# Reading a minibinder's interface with a PsbP-domain protein

The surface this binder covers is a patchwork of loops and short stretches of strand and helix, where exposed hydrophobic side chains lie beside charged ones. It belongs to a PsbP C-terminal domain-containing protein from Pseudomonadota, and the sequence shown may be just one domain. None of these binders was made or tested, so every structure and binding effect is a prediction.

Target sequence: MRKLIHALLLTLFMAGCAPWSAVDPNSRLIRVKGDYSLEAPNGWVRRNYDVYDVFLSRDGPLLNFIAIDREKHDRELPRTKRKTSAGLLPQEVAELVIAEQKAVDSRGSFTVLSNQPAMLGGKPAVRVHTRWKIERGLPIERLTYSLVDQKGRLAFIYEAPGLVYFPKALADFEAAMKTVVFQ

Starting binder, a helical protein of 90 residues: DKKLILKEFINQLKRRLKEVIEESRKNGKSPFDIYDNAMRVLRPYVKAFKAIASDEEDIKELEEEGESFIIALMEKIEKEDEEKEKEKEQ

The predicted pose of the binder on its target:
């Protein structure tokens, strides 16, 4: 729900501009200046202005999205009010991510499906797969690659409803993650 | 009485969302276009409800019910389409 409110608010700020741009099949490289690059999946659209550095969807944000969020260490996580530091180990990052995500769930349905070390663009990271239920008992699933470095915390997020849409585009997300290059 | 009013707004919203989603599918629209058409109904409807609502939680409930309904219906449709495609691959 908060992601949809966030996306809606950003759309309102883009008066006079198209809210989405199709990923160019001839130039799928997304560069976040001074930080990283990745190849966006073909057939997705990118939101032109967002609080996230990168926000992509294939079937509409309620049905799937990829979001990439870079924040400085001194900015509190909005729900837990905790901060990261550059020296955190991947499993300490995972604990912070899980606690922050769990705080979204008011129904007692939050479950960690997997939590394991990963490498992302040659950097140590953590890969966390979580699930919770919204209205009507609908499962929502999220897969997050997270890390910390000298710039702050960085999360690559894939989220979709768990019955049909999460499996459909998971391969697109994982392929994009394999293309991440840091500067 | 306020709960009855909210329930009627939710029911009206769901009926209209179903109409728009089913018509968009019948017209061959992509999932993203169907989502976009559904949101063109949902967003103004929630905004209009805010003008008369006295409780922030009621506004949140209306929006959440609309969004979850879109998700549920789109998953049902997509699953039905996948089953039909499997039958054709015989």
């Amino acid at each position: 729900m908060r992601k949809l409110i966030h996306a809606l608010l950003l759309t309102l700020f883009m008066a006079g501009c198209a809210p989405w741009s199709a990923v160019d099949p001839n130039s799928r490289l997304i560069r976040v200046k001074g930080d990283y690059s990745l190849e966006a999946p073909n057939g997705w659209v990118r939101r032109n202005y967002d609080v996230y550095d990168v926000f992509l969807s294939r079937d509409g944000p309620l049905l799937n999205f990829i979001a990439i969020d870079r924040e400085k260490h001194d900015r509190e996580l909005p729900r837990t009010k905790r901060k990261t530091s550059a020296g955190l180990l991947p499993q300490e990052v995972a604990e912070l991510v899980i606690a922050e995500q769990k705080a979204v769930d008011s129904r007692g349905s939050f479950t960690v499906l997997s939590n394991q070390p990963a490498m992302l663009g040659g950097k140590p990271a953590v890969r966390v797969h979580t699930r919770w239920k919204i209205e009507r008992g609908l499962p929502i699933e999220r897969l997050t690659y997270s890390l910390v470095d000298q710039k702050g915390r960085l999360a690559f997020i894939y989220e979709a409803p768990g019955l049909v849409y999460f499996p459909k585009a998971l391969a697109d997300f994982e392929a994009a993650m394999k293309t991440v290059v840091f500067q | 009485d306020k709960k009855l009013i909210l329930k009627e707004f939710i029911n009206q919203l769901k009926r209209r969302l179903k109409e728009v989603i089913e018509e968009s599918r019948k017209n061959g629209k992509s999932p993203f276009d169907i989502y976009d058409n559904a949101m063109r109904v949902l967003r103004p409807y929630v905004k209009a409800f805010k003008a008369i609502a006295s409780d922030e939680e009621d506004i949140k409930e209306l929006e959440e019910e609309g969004e979850s309904f879109i998700i549920a219906l789109m998953e049902k449709i997509e699953k039905e389409d996948e089953e039909k495609e499997k039958e054709k691959e015989q």

The binder's helix 2 lies against the target's Trp20, Val45 and the loop from Asp59 to Leu63. Helix 3 reaches from that loop to the target's Glu135, Arg136 and Leu138, and on to the stretch from Pro161 to Lys168. Each mutant changes the binder and is compared with the running best, initially the starting design.

## The target's Arg136 loop and Trp20 patch

Problem: What does S68D, in helix 3, do to predicted binding?

Solution: It reduces it. The binder's Ser68 rests against the target's Glu135 and Arg136. Aspartate might pair with the arginine, but it also brings negative charge toward the glutamate, which already has the binder's Glu64 and Glu65 nearby. Repulsion is plausible, though the mutant has no reliable pose in which to check.

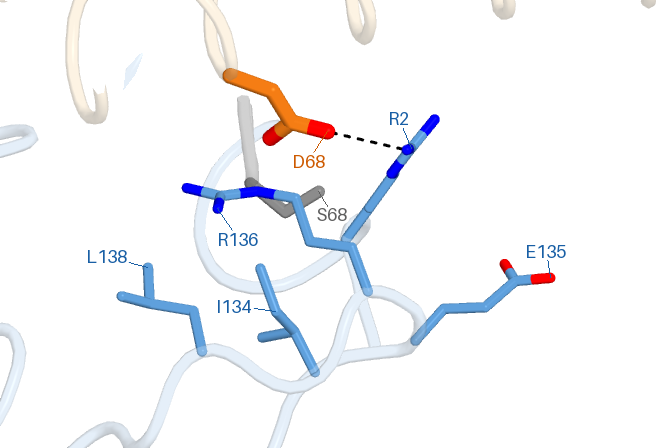
S68D beside the target's Glu135, Arg136 and Leu138, with the old side chain gray, the new one orange and target residues blue. The close-ups each come from a single predicted structure, whose polar contacts are dashed; only those that persist from model to model count as bonds in the text.

Problem: How does the binder fare with F32Y in helix 2?

Solution: The calculation strongly disfavors it. The binder's Phe32 sits against the target's Trp20, Val45, Asp59 and Gly60. Tyrosine adds only a hydroxyl, yet the complex can no longer be modelled with confidence. The site may lack room or a hydrogen-bond partner for that group.

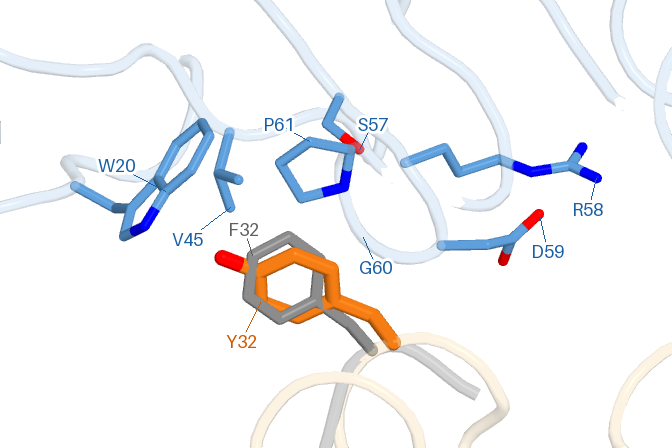
F32Y laid onto the earlier design's pose, among the target's Trp20, Val45, Asp59 and Gly60.

## Along the binder's helix 3

Problem: What follows from shortening a side chain with K60A?

Solution: Predicted binding is essentially unchanged. The binder's Lys60 only grazes the target's Met1, and alanine makes no lasting contact, so there seems to be little to lose. Lys60 stays.

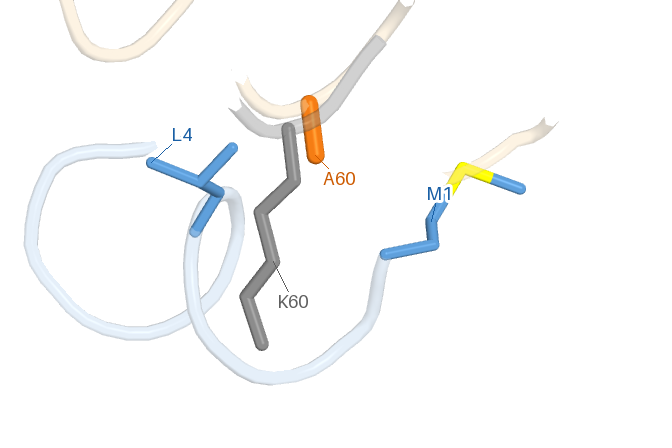
K60A near the target's Met1 and Leu4.

Problem: What happens when E67Q swaps an acid for its amide?

Solution: Predicted binding is improved, and this mutant becomes the running best. Both glutamate and glutamine lie against the target's Leu62, so the contacts do not explain the gain. A neutral group may simply be easier to shield from water beside a leucine.

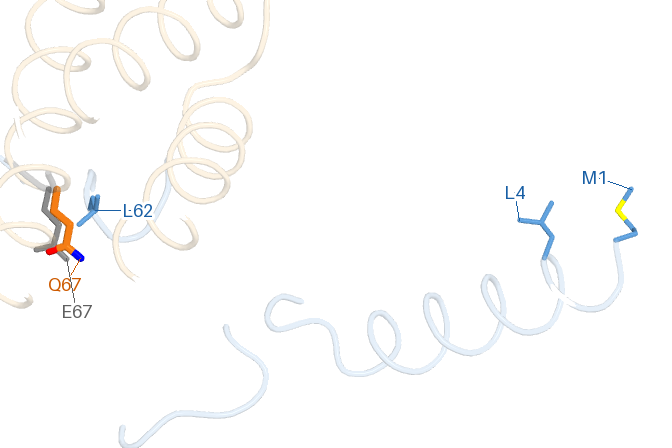
E67Q with the target's Leu62, Met1 and Leu4.

Problem: How does the hydrophobic replacement E75L compare?

Solution: It is computed to be unfavorable. The binder's Glu75 fits against the target's Pro161, Leu163, Val164 and Tyr165, and hydrogen-bonds to the backbone of Leu163 and Val164. Leucine keeps only Pro161 and Tyr165, and its side chain cannot form such bonds. The binder's Glu78 also loses its packing against the target's Lys168. New contacts from the binder's Glu65, Ser68 and Phe69 to the target's Arg136 apparently do not compensate. A loop of hydrophobic residues can still need a polar partner for its backbone.

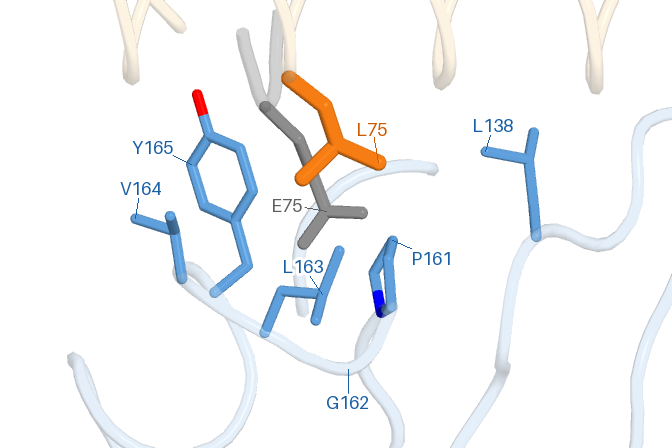
E75L at the target's loop from Pro161 to Tyr165.

## The target's Trp20 patch and Val164 loop

Problem: What is the effect of installing aromatic side chains with F32W+M74Y+E78Y?

Solution: Predicted binding is sharply reduced. In the running best, the binder's Phe32 occupies the Trp20 patch, Met74 touches the target's Leu63, and Glu78 lies along the target's Val164 and Tyr165 while forming a salt bridge with Lys168. All the replacements are larger, and Tyr78 gives up the charge. With simultaneous changes and no dependable pose, the loss cannot be assigned to any one of them.

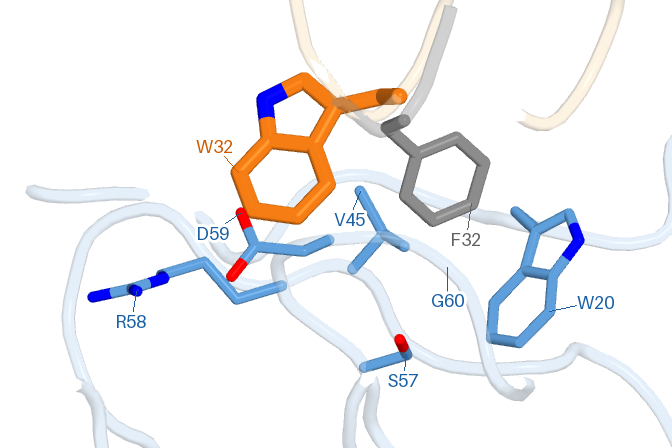
F32W laid onto the earlier design's pose, near the target's Trp20, Val45 and Asp59.

Problem: What does K79H do, farther along helix 3?

Solution: It leaves predicted binding about where it was. Lysine and histidine alike just brush the target's Val164, which suggests a position on the rim of the interface. The change is not kept.

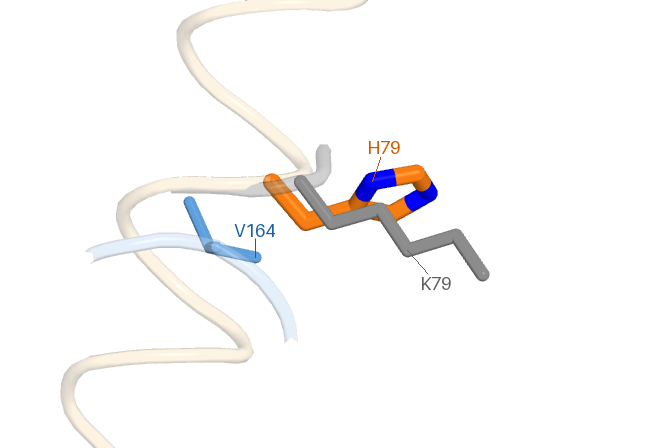
K79H beside the target's Val164.

Problem: How does a positive charge, F32K, fare in helix 2?

Solution: It is computed to be very unfavorable, and no trustworthy pose emerges. Lysine might in principle pair with the target's Asp59, but it lacks the flat, nonpolar face that Phe32 offers to the target's Trp20 and Val45.

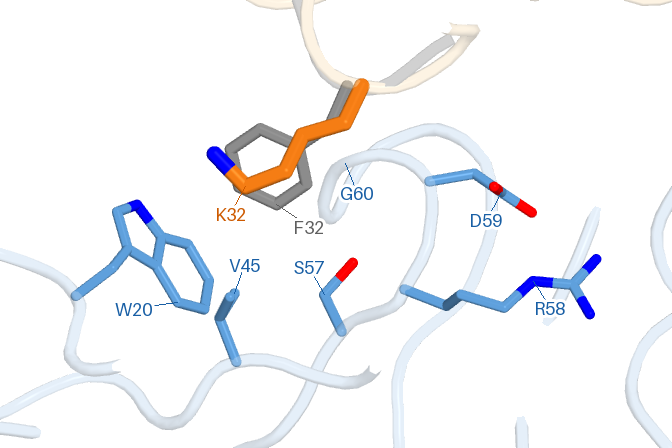
F32K laid onto the earlier design's pose, with the target's Trp20, Val45 and Asp59.

Problem: What about K79V, a small branched hydrophobe?

Solution: The calculation shows no real preference. Like lysine, valine scarcely reaches the target's Val164, and hydrophobicity probably earns little without a surface to bury. Lys79 remains.

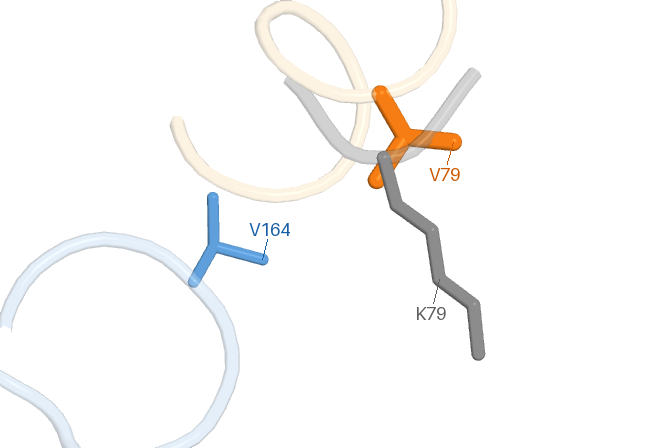
K79V next to the target's Val164.

Problem: What comes of reversing a charge with E75R?

Solution: Predicted binding falls steeply. The binder's Glu75 accepts hydrogen bonds from the backbone of the target's Leu163 and Val164, whereas arginine is a donor and is longer. That mismatch is a likely cause, but the mutant's placement is too uncertain to show it.

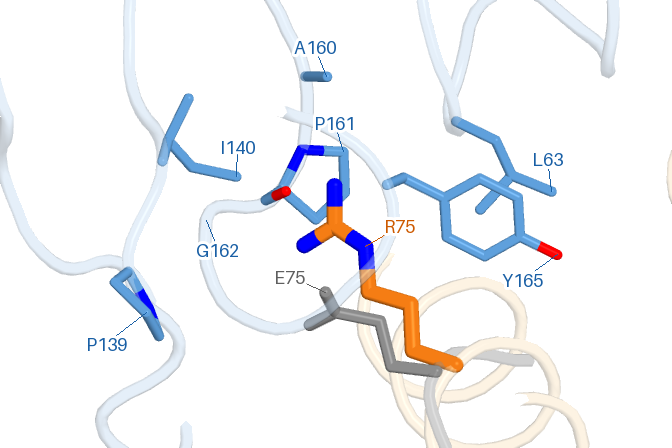
E75R laid onto the earlier design's pose, near the target's Ile140, Pro161 and Tyr165.

## Around the target's Leu138 and Leu62

Problem: How does A72D, which adds an acid to helix 3, affect the design?

Solution: The calculation disfavors it. The binder's Ala72 touches the target's Leu138, and aspartate trades that contact for a salt bridge with Arg136. Meanwhile the binder's Glu75 loses its packing on the target's Pro161 and Leu163, and its hydrogen bond to Leu163. The short acid seems to reach the arginine at the expense of the surrounding fit.

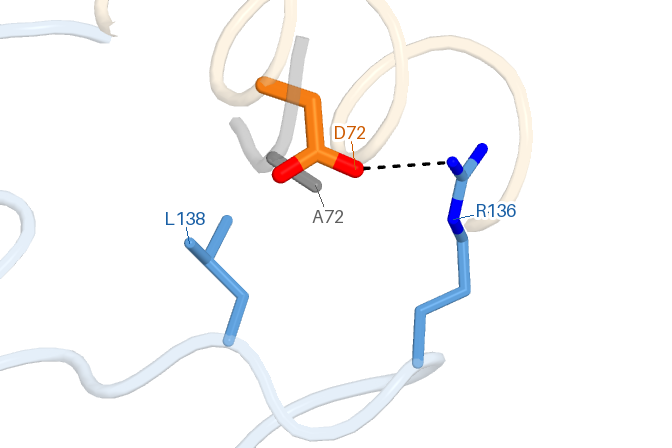
A72D with the target's Arg136 and Leu138.

Problem: What does Y35H+Q67K+E75I do across helices 2 and 3?

Solution: Predicted binding is reduced. Of the target's Gly60, Pro61 and Leu62, which Tyr35 covers, His35 keeps only Pro61 and Leu62. The binder's Lys67 leaves Leu62, and Ile75 touches only the target's Tyr165, without the backbone bonds.

The binder also shifts. Its Phe32 gains the target's Ser57 and Arg58, and its Asp36 hydrogen-bonds to Trp20, while its Pro31, Ile71 and Ala72 part from the target's Asp59, Pro161 and Leu138, respectively. The result resembles E75L, but this mutant cannot separate its changes.

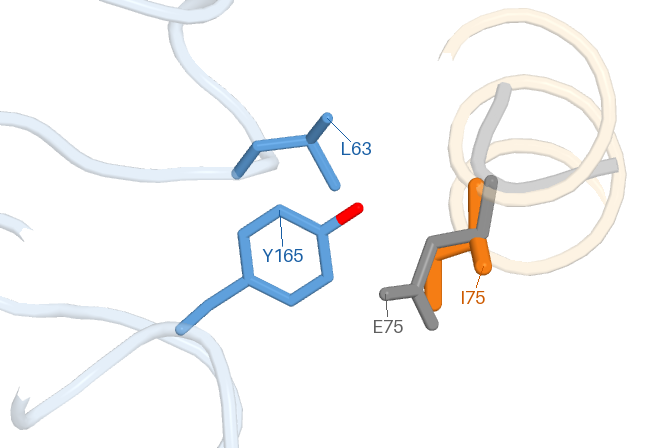
E75I near the target's Leu63 and Tyr165, with the old binder laid onto the new pose.

Problem: How does Y35H behave alone?

Solution: It is favored by the calculation and joins Gln67 in the running best. His35 keeps tyrosine's contacts with the target's Gly60, Pro61 and Leu62, adds Leu63, and hydrogen-bonds to the backbone of Leu62. The binder's Met74 also gains the target's Tyr165. The smaller ring appears to bring a polar nitrogen within reach of the loop when the rest of the interface holds. The previous loss therefore probably comes from Q67K, E75I or the way the changes combine.

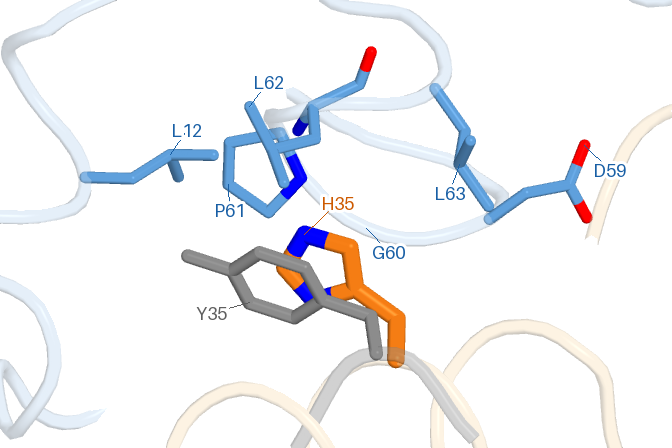
Y35H against the target's loop from Asp59 to Leu63.

## The target's Tyr165 region and Trp20 patch

Problem: With His35 in place, what does E75R do?

Solution: Again it is strongly disfavored by the calculation, and the binder finds no convincing position. The gain in helix 2 apparently cannot replace the bonds from Glu75 to the backbone of the target's Leu163 and Val164.

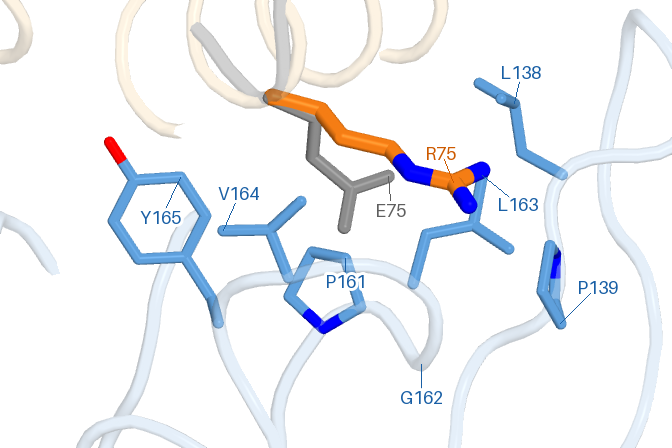
E75R laid onto the earlier design's pose, beside the target's Pro161, Leu163, Val164 and Tyr165.

Problem: And the same charge reversal a helical turn away, E78R?

Solution: This lowers predicted binding. The binder's Glu78 lies along the target's Val164, Tyr165 and Lys168 and pairs with the lysine's charge, while arginine retains only Tyr165. The binder moves, taking its Pro31, Met74 and Glu75 off the target's Asp59, Tyr165 and Pro161, respectively. Its Phe32 picks up the target's Ser57 and Arg58, and its Arg43 approaches the target's like-charged Arg47. The salt bridge seems to help hold the whole arrangement in place.

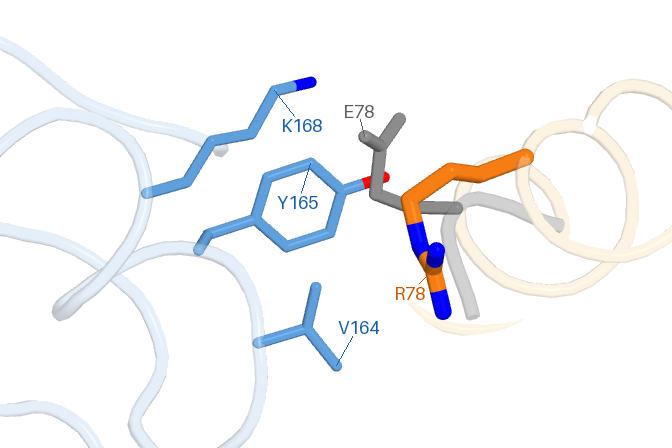
E78R with the target's Val164, Tyr165 and Lys168.

Problem: What happens with a small polar residue in helix 2, F32S?

Solution: Predicted binding is greatly reduced, with no reliable model of the complex. Serine is probably too small to cover the target's Trp20 and Val45. Since tyrosine and lysine also fare badly, the patch appears to need both phenylalanine's shape and its nonpolar character.

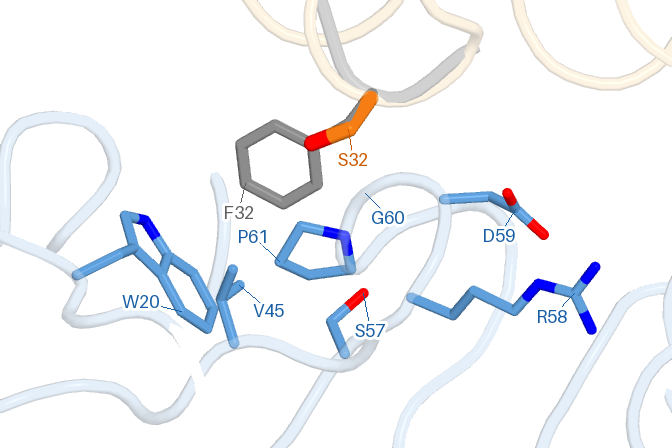
F32S laid onto the earlier design's pose, near the target's Trp20, Val45 and Gly60.

## The target's Phe13 and charged loops

Problem: What is the effect of trimming a helix 2 side chain with L42V?

Solution: Predicted binding hardly moves. The binder's Leu42 touches the target's Phe13, and the shorter valine has no persistent contact. That interaction seems to contribute little, and Leu42 is retained.

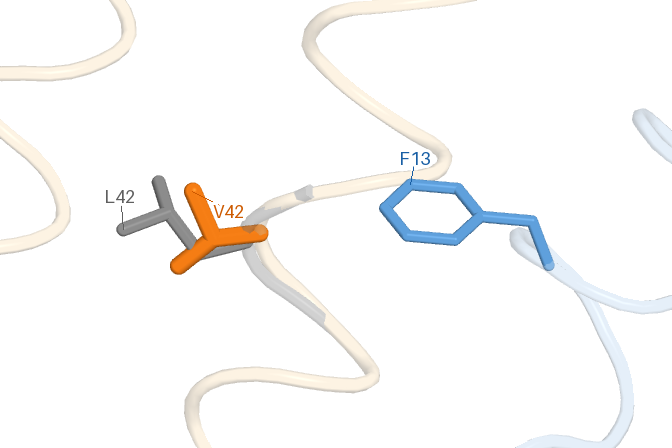
L42V near the target's Phe13.

Problem: How does P31T+S68A+A72E compare with the running best?

Solution: It is computed to be favorable, and all its changes are carried forward. Thr31 keeps proline's contact with the target's Asp59 and adds Tyr165. Ala68 sits against the target's Glu135 and Arg136, as serine does. Glu72 forms a salt bridge with Arg136 while keeping alanine's contact with Leu138. Its extra methylene may let it do both where aspartate cannot, but no mutant isolates these changes, so the credit belongs to the set.

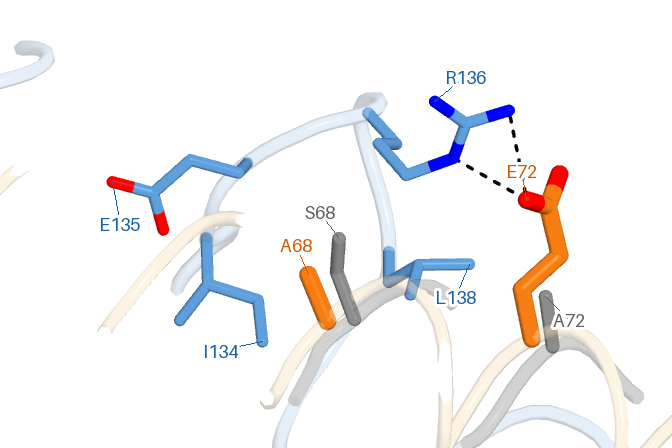
S68A and A72E beside the target's Glu135, Arg136 and Leu138.

## The whole interface

The best design overall carries P31T+Y35H+E67Q+S68A+A72E. Its predicted binding is far better than the starting design's, and its interface is modelled with confidence.

Final binder: DKKLILKEFINQLKRRLKEVIEESRKNGKSTFDIHDNAMRVLRPYVKAFKAIASDEEDIKELEEEGQAFIIELMEKIEKEDEEKEKEKEQ

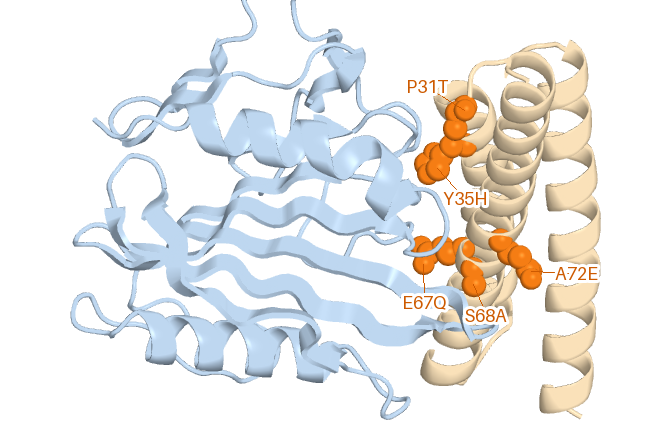
The whole final complex, with the target pale blue, the binder pale orange and side chains that differ from the start as orange spheres.

The predictions depend most clearly on the binder's Phe32, a nonpolar ring on the target's Trp20 and Val45, and Glu75, an acceptor for the backbone of the target's Leu163 and Val164. They also favor an acid at binder position 78, facing the target's Lys168. Around the target's Leu62, they prefer histidine at position 35 to bond with the backbone and neutral glutamine at 67. The binder's Met39, Ile70, Ile71 and Met74 supply hydrophobic packing on the target's Leu62, Leu63, Leu138 and Pro161, though none is tested alone. Thr31, a small Ala68 and a Glu72 that reaches both the target's Arg136 and Leu138 are favored as a group.

The calculations argue against polar or charged replacements for the binder's Phe32, leucine or arginine at 75, arginine at 78, and aspartate at 68 or 72. The changes tried at binder positions 42, 60 and 79 make little predicted difference. Overall, the predictions favor covering this target's hydrophobic patches while giving its loop backbones polar partners, and adding salt bridges only where the surrounding packing survives.